Designing a nanobody against a HEAT repeat-containing protein from Myroides guanonis

Target sequence: MLLRWAIGNTIYITITEDDVEQILHIIQDKENGMSRQMFVAALGKTTSGKAEDVLIKLLDDDEVVVQALEALCRMKSKKSIEKILTLINHPKALVKKEAQKVLKKLS

Starting nanobody, numbered sequentially along the chain: DVQLVESGGGVVQPGGSLRLSCVASGYTFSTYIHGWYRQAPGKEREKVAHIVNDDLTLYADSAKGRFTISRDESKNTVYLQMNSLRPEDTAAYYCRALRSYPIIDYWGQGTLVTVSS

Folding the sequences together gives this model.
Amino acid sequence: MLLRWAIGNTIYITITEDDVEQILHIIQDKENGMSRQMFVAALGKTTSGKAEDVLIKLLDDDEVVVQALEALCRMKSKKSIEKILTLINHPKALVKKEAQKVLKKLS
Amino acid sequence: DVQLVESGGGVVQPGGSLRLSCVASGYTFSTYIHGWYRQAPGKEREKVAHIVNDDLTLYADSAKGRFTISRDESKNTVYLQMNSLRPEDTAAYYCRALRSYPIIDYWGQGTLVTVSS
């Protein structure tokens, strides 16, 4: 399934808790690549503990790590703090910057 | 001059079926997502289904397995096939068209669905 960025934006706008299961299937399919990014970000607008757990795992996925950080921040996920700490010296500058920012907001 | 015109509502018995249609005009159909929302008396409007593109449809839990959203781009029409209808499906049903750059959000006038013995 190949998804366009503009479509991902409309998902971000309209996501509800009922959408979580389908979106989790999309973002865990690595064949969808970077097109998953706005779907990952949209999960931050939900209150699902299952989504929180998947987002924490996605911090290891370089294609979506920035969006996973943003989503966990929006969720105010205290559970993610330990994993985010492993990213504050990440070799990619954008990931490092986002991890440091999110850690400050969660702390 | 954007218009979304719903039709196909009516009165049916529990277990029955209806197909709603929403004919769109005045915008480029393929650049919008489309959806169906409903509002029962005394309740807030709720999402029933979205069709995001040809490959992605999303449903509220109350609609999964019973309702199917589809579209025919050549007719600028969005459909909602509603099967196994229940009294709790009684509501006004609204068509929505949405895009994000810029954010543009259109609604139809609604079509009434009544499910009763």

All structures here are computed, and every effect on binding is a prediction drawn from the modelled interface, not a measurement.

1. Q: The binder's I33 in CDR1 rests on target T10, and its H50 in CDR2 on target T14. What do I33→P and H50→Q do? A: They are expected to help greatly, and this mutant becomes the current lead. P33 stays on target T10, while Q50 hydrogen-bonds to target T14. An amide plausibly suits that polar threonine, though the mutations are not tested separately.

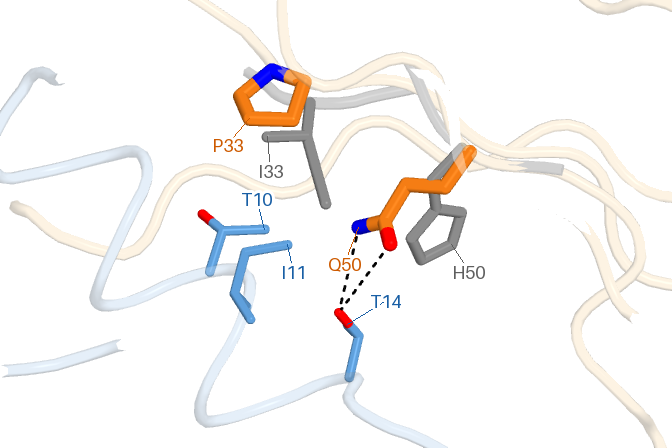
H50→Q and I33→P, with old side chains gray, new ones orange, and target T10, I11 and T14 blue. Each close-up shows one of several predicted models, with close polar atoms joined by dashes; a bond that most other predictions lack is treated as absent in the text.

2. Q: Binder Y59 in CDR2 grazes target D18, D19 and Q22, and binder R96 in CDR3 grazes target T14. How do Y59→L and R96→W fare? A: Predicted binding is about the same, so the current lead stays. W96 settles against target T14, but binder L98 and S100 lose contacts, perhaps cancelling the gain.

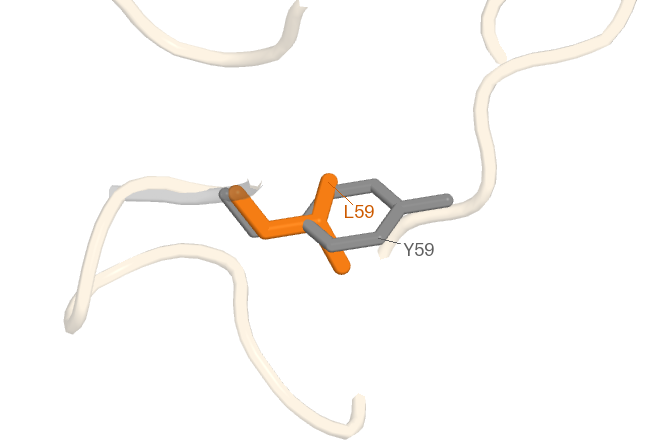
Y59→L, with no target residue close enough to draw.

3. Q: What follows from Q50→K, at the hydrogen bond to target T14, together with Y101→F, where CDR3 brushes target W5? A: The pair is expected to hurt badly and is dropped. The binder can no longer be placed reliably. Lysine, longer and charged, may be a poor substitute for the amide.

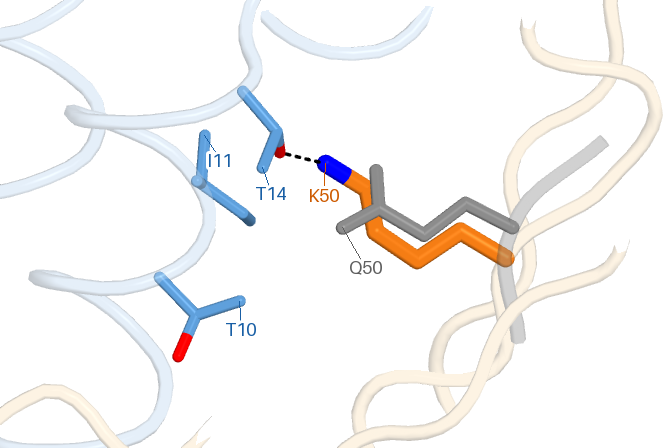
Q50→K beside target T10, I11 and T14.

4. Q: Binder N53 touches target I7, binder L98 touches target T10 and I13, and binder S100 meets target N9 while hydrogen-bonding to the target's A6 backbone. What about N53→S, L98→F and S100→N? A: This mutant is expected to hurt and is set aside. F98 adds target T14, but S53 hardly reaches target I7, and N100 trades the backbone bond for contact with target I13. The losses may outweigh the added packing.

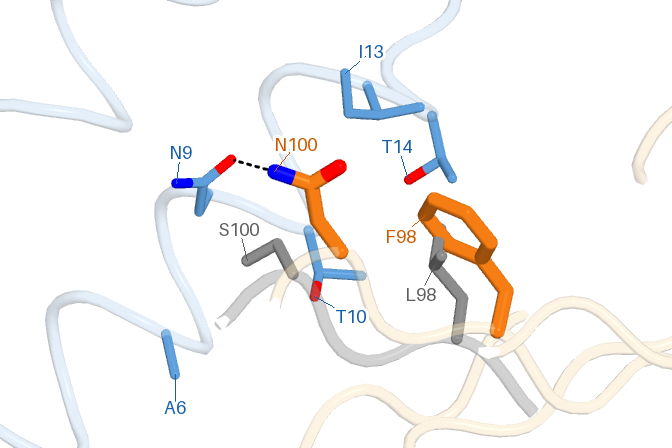
S100→N and L98→F with target A6, N9, T10, I13 and T14.

5. Q: Binder T31 in CDR1 has no steady contact, while binder Q50 bonds to target T14. What happens with T31→S and Q50→H? A: They are expected to hurt severely, and neither is kept. H50 lies against target T14 without the hydrogen bond. Since S31 also lacks a steady contact, that missing bond is the likelier cause.

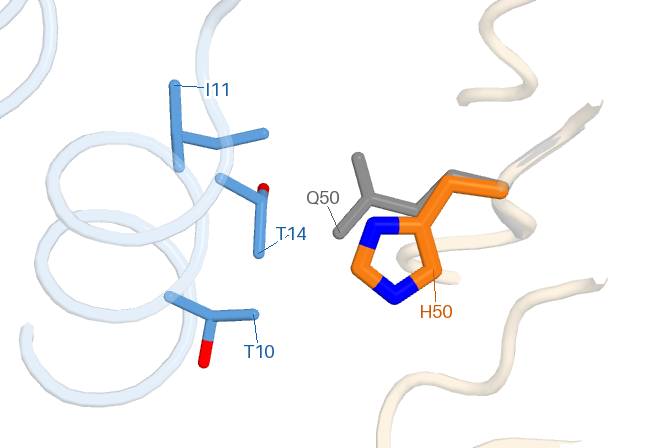
Q50→H beside target T10, I11 and T14.

6. Q: Binder T57 bonds through its backbone to target Q22, binder L58 rests on target D19 and Q22, and binder R99 skims target T10. How do T57→Y, L58→K and R99→Y compare? A: Expected to hurt greatly, they are discarded. No dependable binding arrangement emerges, so contacts cannot identify the cause.

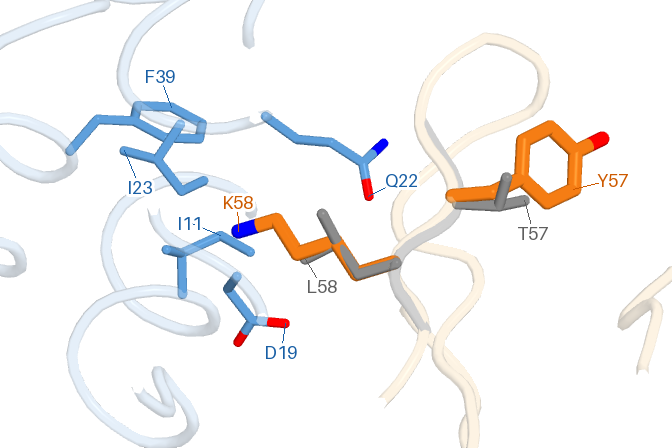
L58→K and T57→Y laid onto the earlier pose, with target I11, D19, Q22, I23 and F39.

7. Q: What does L58→F do alone, at the CDR2 position touching target D19 and Q22? A: It is expected to help and joins the current lead. F58 keeps both contacts and also reaches target I11 and I23, although binder L56 leaves target I26. The larger ring probably covers the hydrophobic surface between the target's helices more fully.

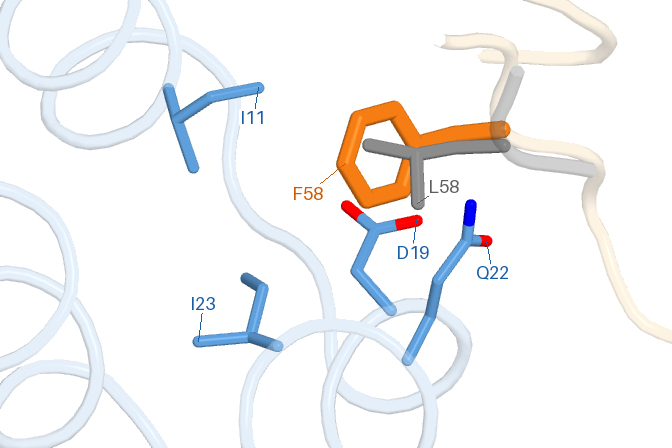
L58→F among target I11, D19, Q22 and I23.

8. Q: Binder F58 occupies that patch, binder Y59 brushes target D18 and D19, and binder S100 contacts target A6, N9 and T10. What comes of F58→W, Y59→S and S100→T? A: The combination is expected to hurt sharply, leaving the current lead unchanged. The binder's placement becomes uncertain. Tryptophan might be too bulky here, but either other mutation could contribute.

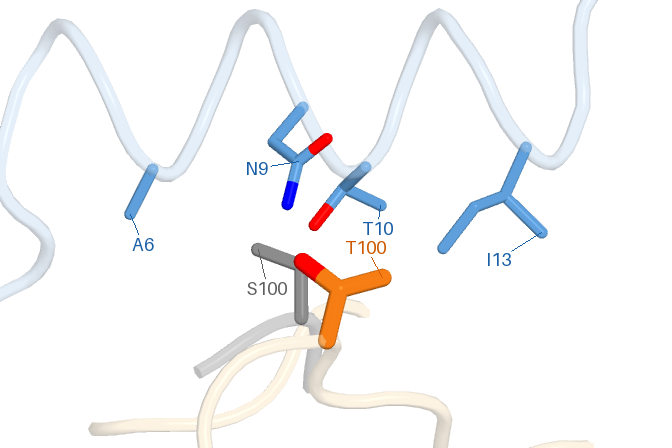
S100→T laid onto the earlier pose, with target A6, N9, T10 and I13.

9. Q: In the current lead, I103 in CDR3 has no steady target contact. What is the effect of I103→E? A: It is expected to hurt, and the mutant is dropped. E103 finds no steady partner either, while binder S100 shifts a hydrogen bond from target A6 to N9. Contacts give no clear explanation, though added negative charge may be unfavorable.

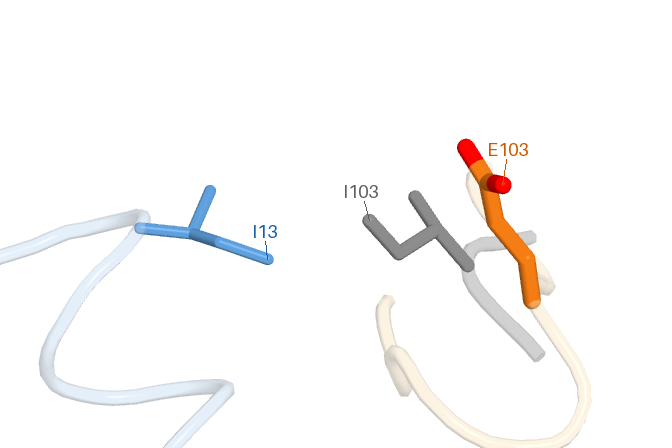
I103→E near target I13.

10. Q: What if I103→E comes with T28→N in CDR1, where neither old residue steadily touches the target? A: This pair is expected to hurt and is not adopted. Neither new residue makes a lasting contact, so the glutamate may carry the same cost as before.

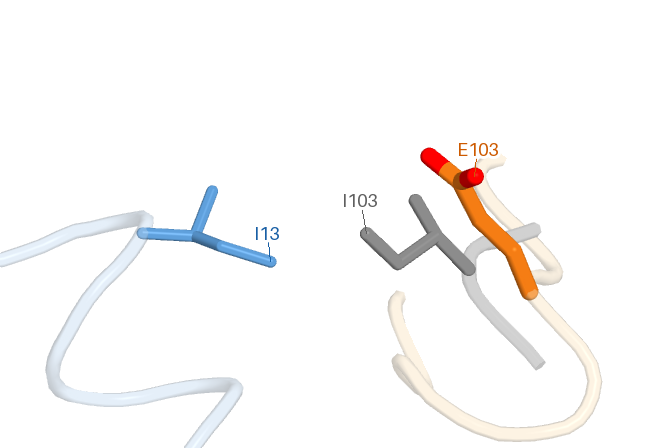
I103→E in this mutant, shown with target I13.

11. Q: Binder L56 in CDR2 leans on target F39, while binder S100 hydrogen-bonds to target A6 and T10 and touches N9. How do L56→I and S100→M turn out? A: They are expected to hurt, so the current lead stands. I56 only grazes target Q22, and M100 meets target N9 and I13 without hydrogen bonds. Lost packing or lost polar contacts could be responsible.

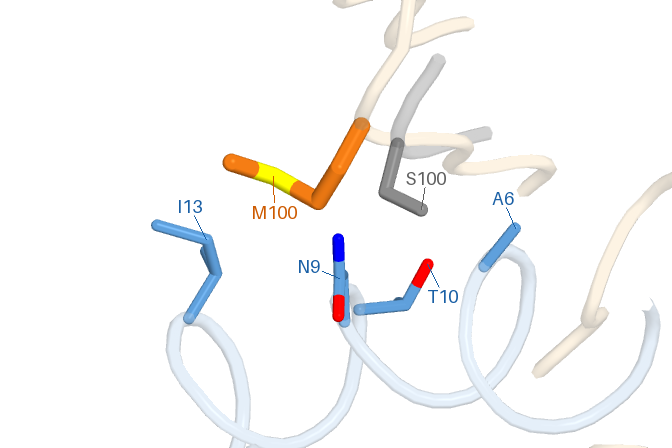
S100→M with target A6, N9, T10 and I13.

12. Q: Binder Y32 has no steady contact, binder L56 touches target F39, and binder Y59 skims target D18 and D19. What about Y32→F, L56→F and Y59→F? A: These are expected to hurt and are left behind. F56 contacts target I26 instead of F39, while the other rings remain peripheral. That exchange does not clearly explain the decline.

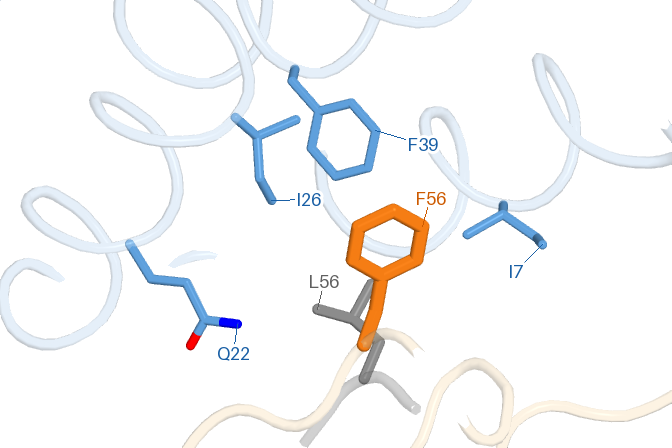
L56→F with target I7, Q22, I26 and F39.

13. Q: Binder D55 in CDR2, and I103 and D105 in CDR3, all lack steady contacts. What do D55→Q, I103→E and D105→S do? A: Together they are expected to help, and all enter the current lead. E103 now lies against target I13, while Q55 and S105 have no steady partners. Because I103→E alone is unfavorable, removing the aspartates may offset its charge or let CDR3 settle differently.

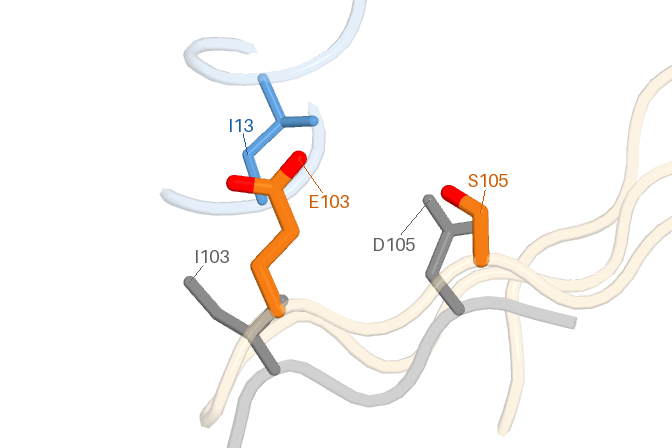
I103→E and D105→S near target I13.

14. Q: Binder F58 covers target I11, D19, Q22 and I23, and binder S100 now touches target N9, bonding to it through the backbone. What follows from F58→S and S100→G? A: The mutant is expected to hurt greatly and is rejected. No trustworthy placement is found. Serine probably leaves the hydrophobic patch uncovered, and glycine may loosen CDR3.

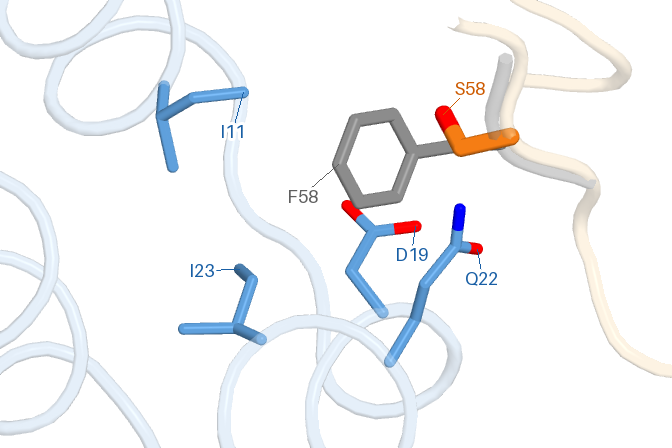
F58→S laid onto the earlier pose, with target I11, D19, Q22 and I23.

15. Q: With binder S100 against target N9 and binder Y101 against target W5, how do S100→V and Y101→F fare? A: Little difference is expected, and the current lead remains. V100 touches target N9 and T10 without the hydrogen bond, and F101 keeps target W5. Neither binder hydroxyl appears essential.

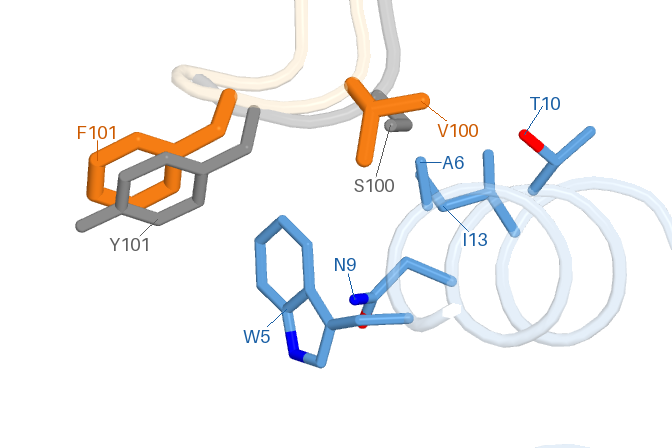
S100→V and Y101→F with target W5, A6, N9, T10 and I13.

16. Q: Binder P33 contacts target T10, and binder V52 contacts target I7 and T10. What happens with P33→E and V52→I? A: The predicted effect is roughly neutral, so neither is carried forward. E33 still meets target T10, while I52 touches target I7 and I11. Packing seems to be redistributed with little net gain.

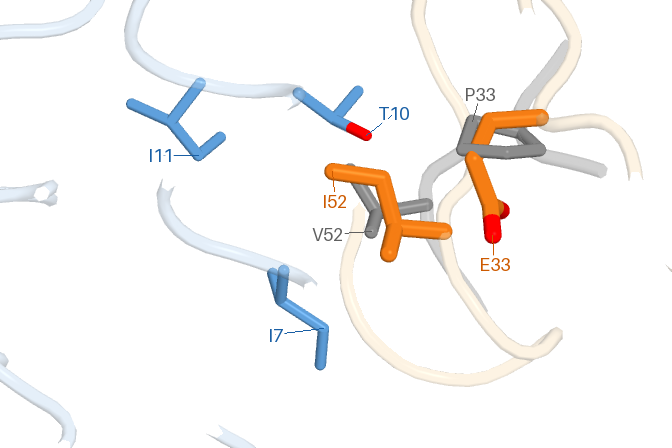
V52→I and P33→E beside target I7, T10 and I11.

17. Q: Binder F58 sits between the target's helices, binder R96 brushes target I13 and T14, and binder L98 rests on target T10 and I13. What about F58→L, R96→Y and L98→D? A: They are expected to hurt badly and are discarded. The complex cannot be modelled with confidence. Leucine presumably gives up the ring's reach, and aspartate may place a charge against hydrophobic target I13.

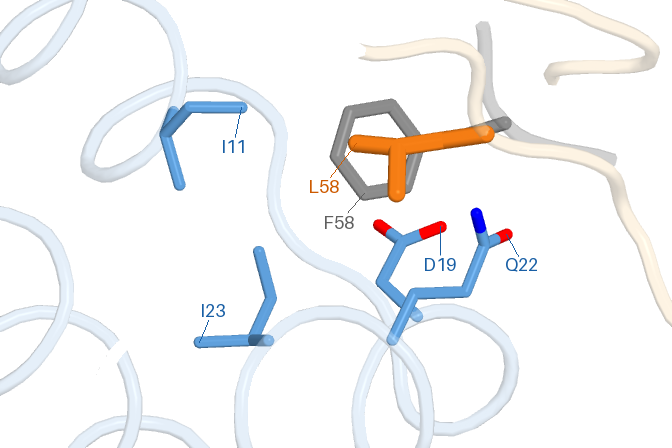
F58→L among target I11, D19, Q22 and I23.

18. Q: Binder N53 in CDR2 now only grazes target I7. What does N53→D do? A: It is expected to leave binding about level, and the current lead is retained. D53 makes the same marginal contact, suggesting that this edge position tolerates a charge.

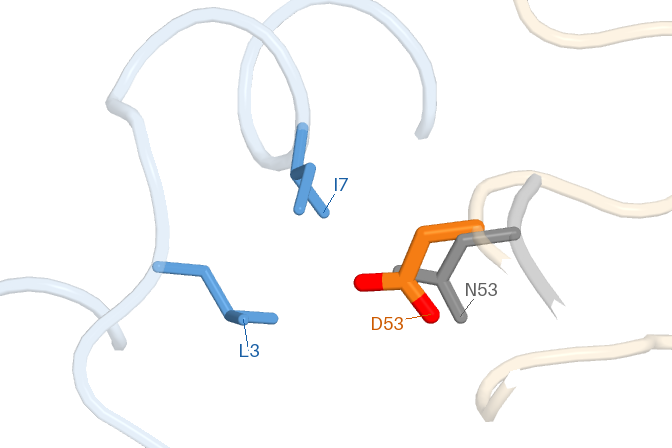
N53→D near target L3 and I7.

The best design is mutant 13, carrying I33→P, H50→Q, D55→Q, L58→F, I103→E and D105→S. Its interface is confidently modelled, and it is predicted to bind far better than the starting nanobody.

Final sequence: DVQLVESGGGVVQPGGSLRLSCVASGYTFSTYPHGWYRQAPGKEREKVAQIVNDQLTFYADSAKGRFTISRDESKNTVYLQMNSLRPEDTAAYYCRALRSYPEISYWGQGTLVTVSS

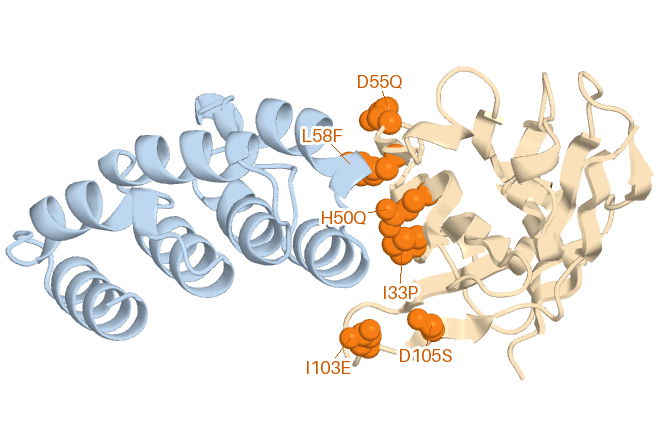
The final complex, with the target pale blue, the binder pale orange and side chains that differ from the start as orange spheres.

For this target, the predictions favor glutamine at binder position 50, hydrogen-bonding to target T14, and phenylalanine at 58, reaching target I11 and I23. In CDR3, they favor keeping L98 against target T10 and I13, and accept serine or valine at 100 and tyrosine or phenylalanine at 101. Binder E103 is favored only alongside Q55 and S105. Proline or glutamate at 33 and valine or isoleucine at 52 can cover the target's surface around I7 and T10.

The framework also contributes contacts, although no mutant tests them. Binder K47 forms a salt bridge with target D19, and binder D61 and K64 hydrogen-bond to target D18.

The predictions argue against I103→E alone. They also disfavor mutants with histidine or lysine at binder position 50, lysine, serine or tryptophan at 58, or replacements for L56 or L98, though each of these comes with other mutations that may share the blame.